# Mutating a nanobody against a PilZ domain-containing protein

The target was a PilZ domain-containing protein from Alphaproteobacteria: MSDTSDDKRIAPRHRVLKQGRLAFDGGGAVDCMVRNMSDTGARVEVVNPVGLPEAFTLVIPADKFTRRCHAVWSHDKRIGVAFD

The starting nanobody, numbered sequentially along its chain, was: QVQLQESGGGLVQAGGSLRLSCTTSGFTFSSAVMSWFRQAPGEEREFVGAIFRDDPISDYADSVKGRFTISRDNAKNTFYLQMNSLKTEDTAVYYCAKRGSGRLSIKVSLMDYWGQGTQVTVSS

Folding the sequences together gives this model.
Amino acid sequence: MSDTSDDKRIAPRHRVLKQGRLAFDGGGAVDCMVRNMSDTGARVEVVNPVGLPEAFTLVIPADKFTRRCHAVWSHDKRIGVAFD
Amino acid sequence: QVQLQESGGGLVQAGGSLRLSCTTSGFTFSSAVMSWFRQAPGEEREFVGAIFRDDPISDYADSVKGRFTISRDNAKNTFYLQMNSLKTEDTAVYYCAKRGSGRLSIKVSLMDYWGQGTQVTVSS
């Protein structure tokens, strides 16, 4: 059997290094770097995570991606977001 | 009340693998962010990783990236830490933890609920 299947794991982590923005309902946005992304959410990095609202829109211009999301955790400069 | 209980610790040789479990009750598991921490002798508790739903919205300490994977089984209210390519510096008591309500941060100081811990010993 020459199969090098990945049966023991769910799909490997996707490293995505794409420039994005977190756009806010009241206006304004902050730049972010999208580190990982799936159909259900993303891990993003911001320069200053202090004071971010819990809900916002993730915009990735290169992919023409726009999706409403909300923060579910933060750690250092990283934020986990879930798509609405 | 929130309850967390770790299991699955033990003695394992370097390069080996071990899977820890954390059984939970007293909260809505499927919507929670669940975290693993560890404490080596003489050290403070340190973050290992956290999961919300799936891996892309999970976080891991740099020292364990690529070797450790957190997963969850909502039907069993249980989440897991799969530890591969274990090293002697992974020797520690491992804790599962849950942050307090209304908190976003997963820093150790903001965890309100802790399990009792399970010992992992990696021999060379």
């Amino acid at each position: 059997m020459s199969d090098t299947s990945d049966d023991k794991r769910i799909a490997p982590r996707h490293r995505v290094l794409k420039q994005g923005r977190l756009a806010f309902d009241g206006g304004g946005a902050v730049d972010c770097m999208v580190r990982n992304m799936s159909d259900t959410g993303a891990r993003v990095e911001v320069v200053n995570p202090v004071g971010l609202p819990e809900a916002f829109t993730l915009v990735i211009p290169a992919d023409k991606f726009t999706r409403r999301c909300h923060a579910v955790w933060s750690h250092d400069k990283r934020i986990g977001v879930a798509f609405d | 009340q929130v309850q967390l209980q770790e299991s699955g610790g033990g003695l394992v040789q370097a390069g080996g693998s071990l899977r820890l479990s954390c059984t939970t009750s007293g909260f809505t598991f499927s919507s929670a962010v669940m975290s693993w921490f560890r404490q080596a002798p003489g050290e403070e508790r340190e973050f290992v990783g956290a999961i919300f739903r799936d891996d892309p919205i999970s976080d891991y300490a740099d020292s364990v990236k690529g070797r450790f994977t957190i997963s969850r089984d909502n039907a069993k209210n249980t989440f897991y830490l799969q530890m591969n390519s274990l090293k002697t510096e992974d020797t520690a008591v491992y804790y599962c933890a849950k942050r307090g309500s209304g908190r976003l941060s997963i820093k150790v100081s903001l965890m309100d609920y802790w399990g009792q811990g399970t010992q992992v010993t990696v021999s060379s």

All structures and outcomes described here were computed rather than measured.

## CDR3 position 99 and the target backbone

Round 1 combined D55G and R99G in the binder, and the variant's predicted binding fell far below that of the starting nanobody, which remained the parent sequence. Binder R99 had hydrogen-bonded to the backbone of target V72, while D55 in CDR2 had no stable contact. The variant could not be placed reliably on the target. The glycines may have loosened both loops, but their effects could not be separated.

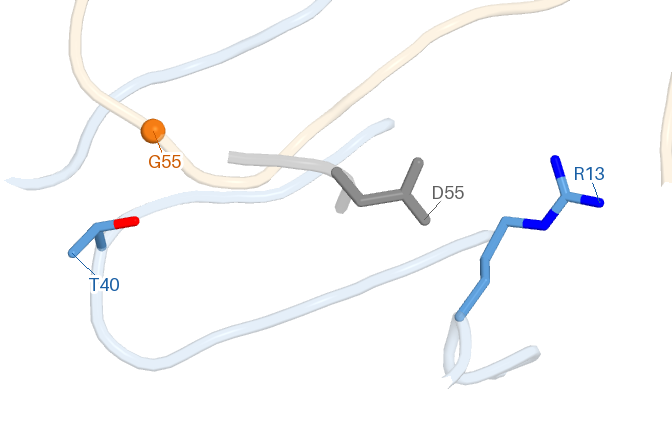
D55G overlaid on the parent pose near target R13 and T40, with the old side chain gray, the new one orange and target residues blue. Dashes in these pictures mark polar contacts in a single prediction; the text follows the consensus of the predictions, so the two can differ.

Round 2 paired R99Y with K107R. Computationally, this binder bound far less favorably than the parent sequence. Tyrosine put a rigid ring where arginine had reached the backbone of target V72, and no convincing complex emerged. The ring may have fitted poorly, though K107R could also have contributed despite binder K107 having no lasting target contact.

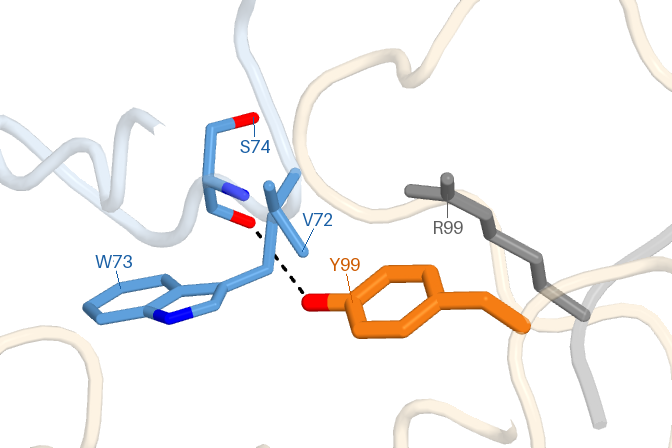
R99Y beside target V72, W73 and S74.

## CDR2 along the target strands

In round 3, given P56A and I57M, predicted binding rose. Binder P56 had rested against target M37 and S38. Alanine kept those contacts, added target H14 and N36, and formed a backbone-to-backbone hydrogen bond with target R43. Unlike proline, alanine has a backbone NH to donate, which may explain that bond.

Binder M57 retained isoleucine's contacts with target G41 and A42 and its backbone hydrogen bond to target W73, while the longer, flexible side chain also reached T40 and A82. Neither mutation could be credited alone, and both entered the parent sequence.

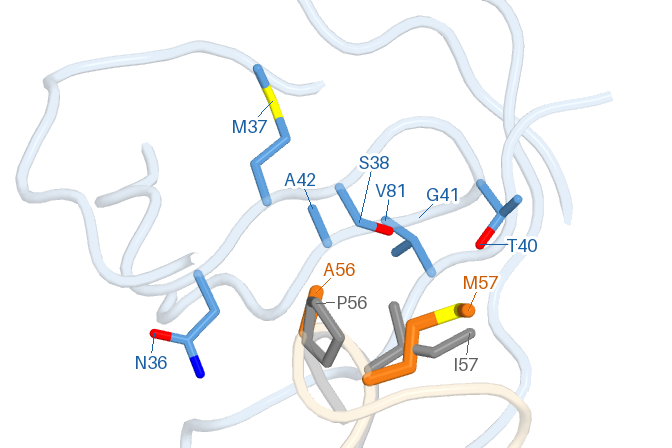
P56A and I57M among target N36, M37, S38, T40, G41 and A42.

Round 4 checked F52A in silico, and it looked like a large downgrade from the new parent sequence. The ring of binder F52 had lain against target V72, and with only a methyl group left, no dependable binding position was found. Covering that hydrophobic valine, or supporting CDR2 itself, probably required more bulk.

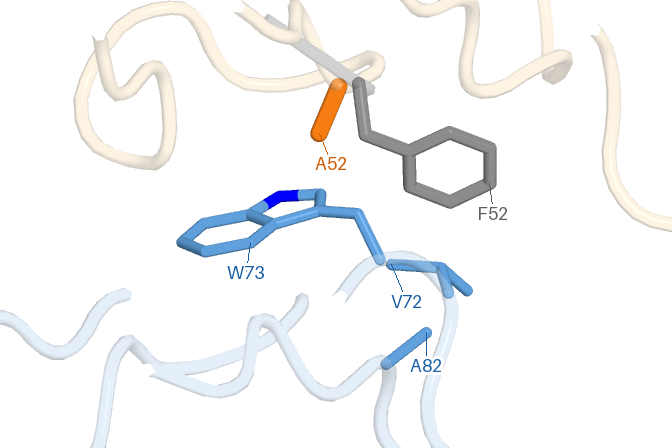
F52A near target V72, W73 and A82.

The F52G variant of round 5 also badly underperformed the parent sequence in predicted binding. Glycine removed the side chain that had met target V72, and the binder's placement was again uncertain. Together, the two single mutations suggested that this ring mattered more than its small footprint implied.

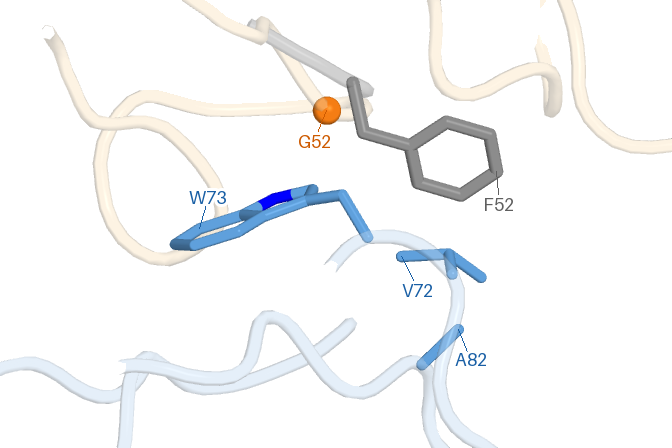
F52G near target V72, W73 and A82.

In round 6, the binder carrying D59S was computed to bind much less favorably than the parent sequence. Binder D59 had formed salt bridges with target R43 and R78, hydrogen-bonded to H75 and pressed against W73. Serine is shorter and uncharged, so the lack of a credible complex plausibly reflected the loss of an acidic partner for those arginines.

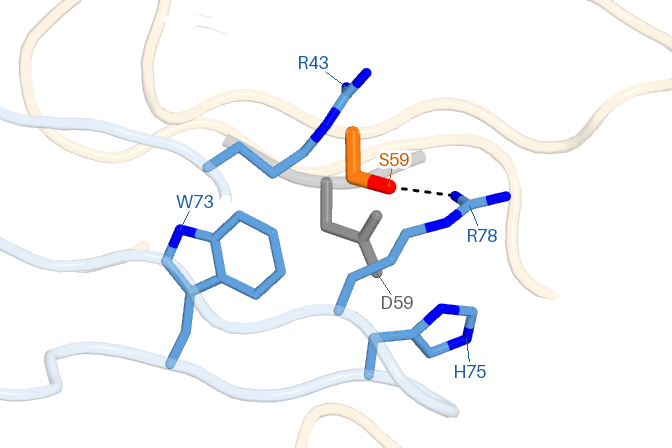
D59S among target R43, W73, H75 and R78.

## CDR2 and CDR3 around target V72 and W73

With A56V and L104N in round 7, predicted binding dropped sharply. Binder A56 had sat against target H14 and N36 through S38. Binder L104 had covered target A71 through S74, with a backbone hydrogen bond to S74. The variant had no well-defined bound position. Branched valine may have crowded the first site, or polar asparagine may have suited the largely hydrophobic second site poorly.

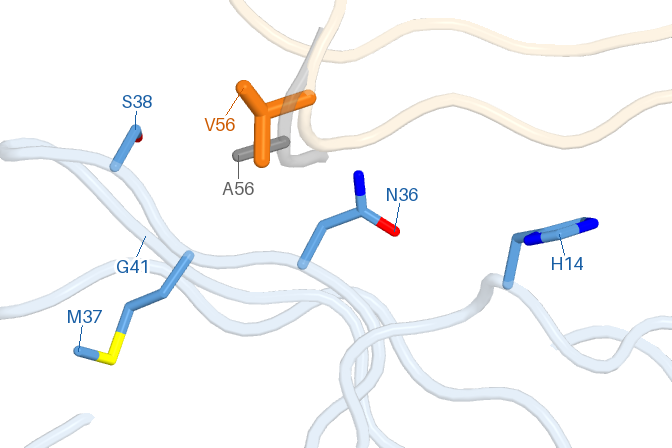
A56V beside target H14, N36, M37, S38 and G41.

Round 8 tried D54S with I106V, which in silico looked like a major step down from the parent sequence. Binder D54 had hydrogen-bonded to target S38 and T40, and binder I106 had leaned on target W73 and H75. Both replacements were smaller, so either might have fallen short of its partners, but the modelled complex was too uncertain to tell.

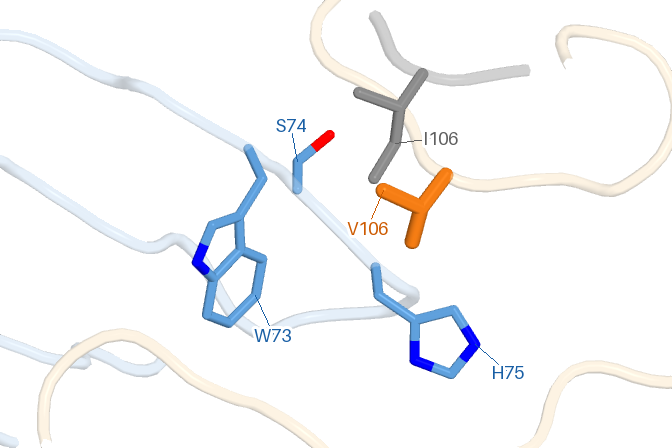
I106V next to target W73, S74 and H75.

Round 9's variant, F52R with L104V, trailed the parent sequence by a wide margin in predicted binding. Both original binder residues had touched target V72, and no reliable arrangement survived their replacement. Arginine brought a charge to a hydrophobic contact and valine shortened leucine's reach, either of which could have been costly.

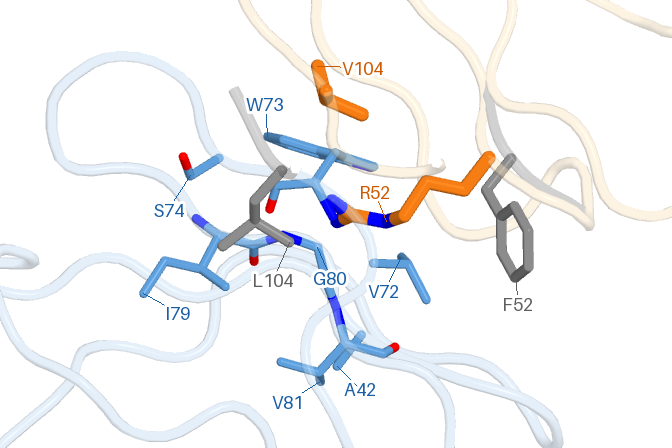
F52R and L104V overlaid on the parent pose near target A42, V72, W73, S74 and V81.

Round 10 introduced A56I and S58D, and computed binding compared very unfavorably with the parent sequence. Binder A56 and S58 had both used their backbones to hydrogen-bond with target R43. The variant gave no trustworthy structure, but extra bulk at 56 or a new charge at 58 might have disturbed that close approach. Even backbone bonds depend on the side chains having room.

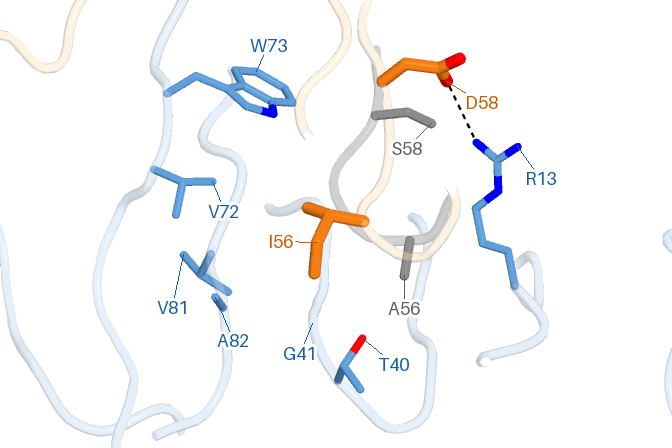
A56I and S58D with target R13, T40, G41, V72 and W73.

Given F52G and S58A in round 11, predicted binding again fell steeply. The ring that had covered target V72 was gone, and the binder found no clear placement. Since F52G had done similar damage alone, the result said little about S58A beyond its failure to compensate.

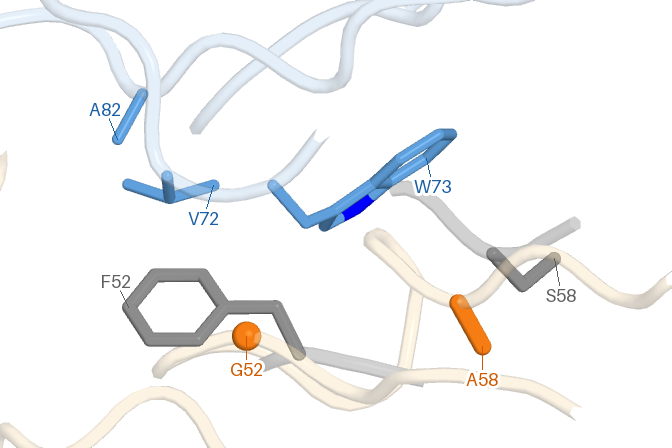
F52G and S58A near target V72, W73 and A82.

Round 12 checked I106L and L110S in silico, and the pair looked like an upgrade. Binder L106 met target W73 and H75 and bonded to the S74 backbone just as isoleucine had. Binder position 110 had no persistent target contact before or after, and binder L104 lost its packing against target S74 while keeping the hydrogen bond. These contacts did not explain the gain. Both mutations joined the parent sequence.

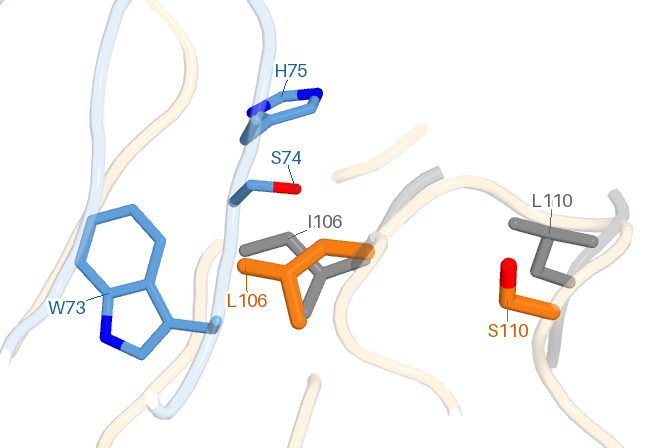
I106L and L110S, shown with target W73, S74 and H75.

Round 13 made the reversions A56P and L106I, and predicted binding paralleled that of the updated parent sequence, which was kept. Proline still touched target N36 through S38 but lost the backbone bond to R43, while isoleucine matched leucine's contacts. Binder M57 traded target A42 for A82, a contact that had lapsed in the parent sequence, and binder L104 regained its packing on target S74.

The tie suggested that the extra backbone bond was dispensable. It also hinted that I57M and L110S had contributed to the earlier gains, although neither was tested alone.

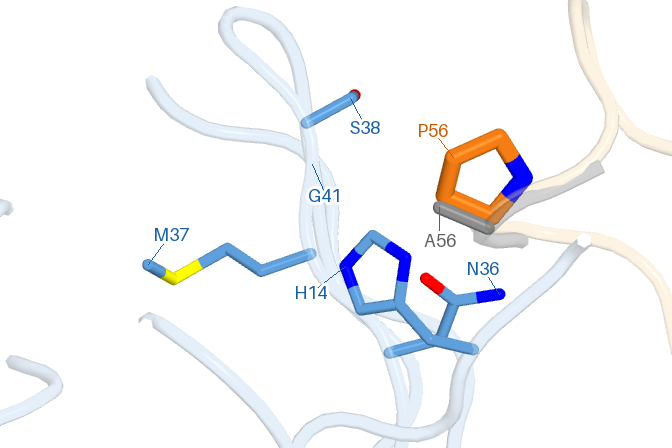
A56P beside target H14, N36, M37, S38 and G41.

In round 14, the binder carrying M57I and D59M was modelled as binding far less favorably than the parent sequence. Binder M57 had lain along target T40 through A42, and binder D59 had paired with target R43 and R78. The variant's position could not be established. Isoleucine had been tolerated at 57 in the starting nanobody, making the lost charge at 59 the likelier cause.

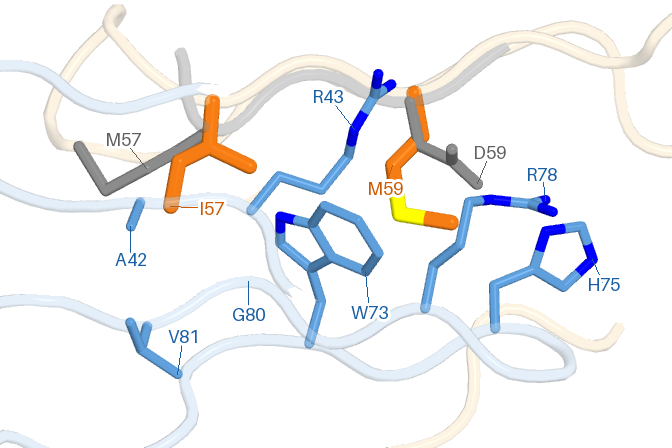
M57I and D59M overlaid on the parent pose near target A42, R43, W73, H75 and R78.

## CDR3 side chains beside target V72

With D55E and L104G in round 15, predicted binding dropped. Binder D55 had only grazed target P12, and glutamate made no consistent contact. Binder G104 kept the backbone bond to target S74 and added one to V72, but leucine's packing across A71, V72 and W73 disappeared. Binder R103 also gained contacts with target H70 and V72. The new interactions apparently did not make up for the lost hydrophobic cover, though D55E may have shared the blame.

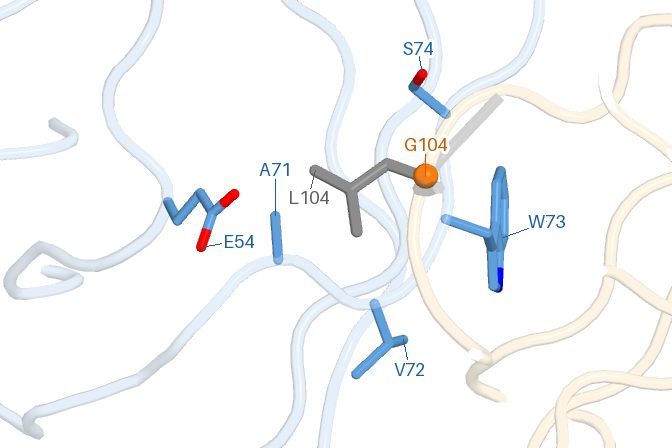
L104G with target E54, A71, V72, W73 and S74.

Round 16 tested R99L alone, and computationally it looked like an improvement on the parent sequence. Leucine gave up arginine's hydrogen bond to the target V72 backbone and only brushed V72 and W73, while binder M57 regained target A82. A moderately sized nonpolar residue may have suited this hydrophobic edge better than a charged one. That reading also fitted the earlier pairs, where glycine offered no side chain and tyrosine a much larger one. R99L was carried forward.

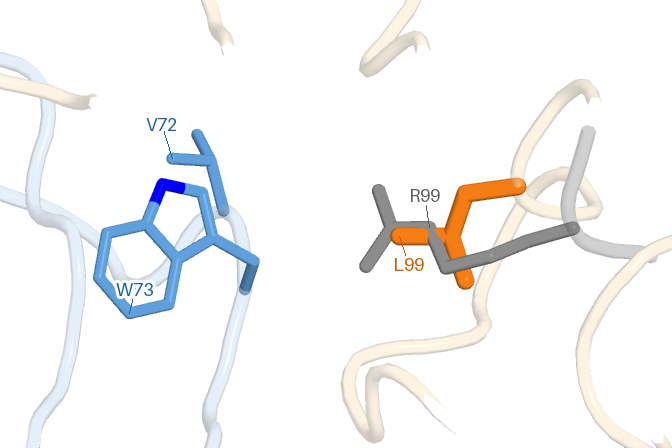
R99L beside target V72 and W73.

## CDR2 at target S38 and the arginine pair

The round 17 variant, A56L with S105Q, underperformed the new parent sequence in predicted binding. Binder L56 touched only target S38, losing alanine's contacts with N36 and M37 and its backbone bond to R43. Nearby, binder D54 lost its bond to target S38, and binder M57 exchanged target T40 and A82 for G80. Binder position 105 skimmed target S74 either way, so the larger residue at 56 seemed the likelier source of disruption.

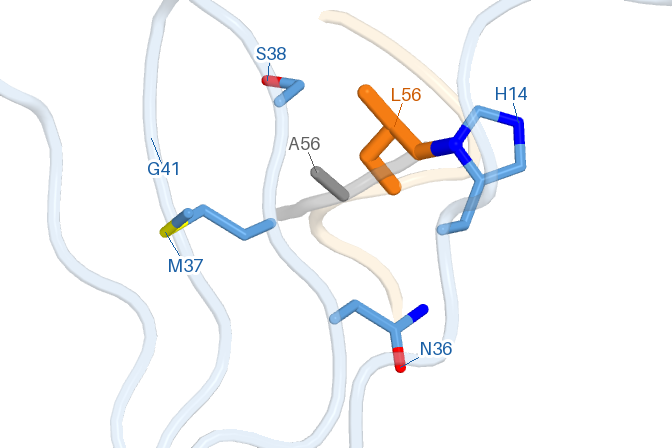
A56L beside target H14, N36, M37, S38 and G41.

In round 18, the binder carrying D59Q was computed to bind less favorably than the parent sequence. Glutamine hydrogen-bonded to target R43 and rested against W73 and H75, but the salt bridges to R43 and R78 and the hydrogen bond to H75 were gone. As with serine and methionine, a neutral side chain appeared unable to replace aspartate's charge.

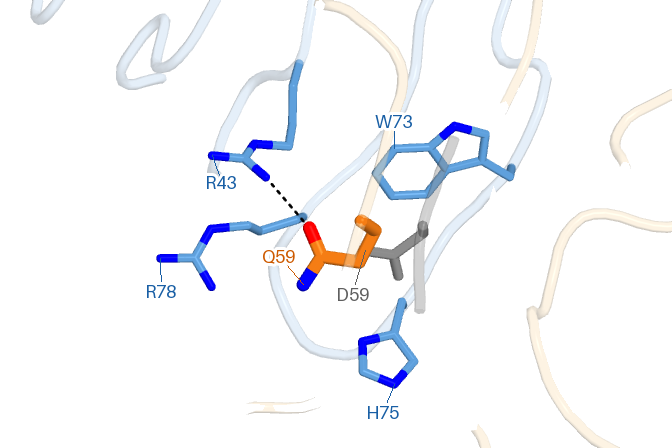
D59Q among target R43, W73, H75 and R78.

## The interface as a whole

The best design came from round 16 and carried P56A, I57M, R99L, I106L and L110S: QVQLQESGGGLVQAGGSLRLSCTTSGFTFSSAVMSWFRQAPGEEREFVGAIFRDDAMSDYADSVKGRFTISRDNAKNTFYLQMNSLKTEDTAVYYCAKLGSGRLSLKVSSMDYWGQGTQVTVSS

Its predicted binding was far better than that of the starting nanobody, with moderate confidence in the modelled interface.

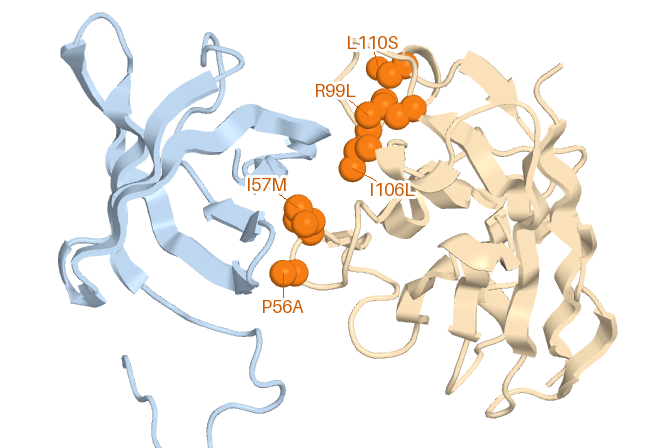
The whole final complex, with the target pale blue, the binder pale orange and side chains that differ from the start as orange spheres.

In CDR2, the predictions most clearly favored aspartate at binder position 59, facing target R43, H75 and R78, and phenylalanine at binder position 52, covering target V72. Paired mutations gave softer support for keeping binder D54 beside target S38 and T40, a compact alanine or proline at binder position 56, and methionine at 57.

In CDR3, they favored aliphatic side chains along target A71 through H75, with backbone hydrogen bonds to target S74. That meant leucine at binder positions 99 and 104, and leucine or isoleucine at 106. Serine at 110 accompanied a gain without any evident role in contacting the target.

The predictions argued against neutralizing binder position 59 or shrinking 52 and, less certainly, against adding bulk at 56 or placing a shorter or polar residue at 104. At positions 99 and 104, they appeared to reward well-fitted hydrophobic side chains more than additional hydrogen bonds.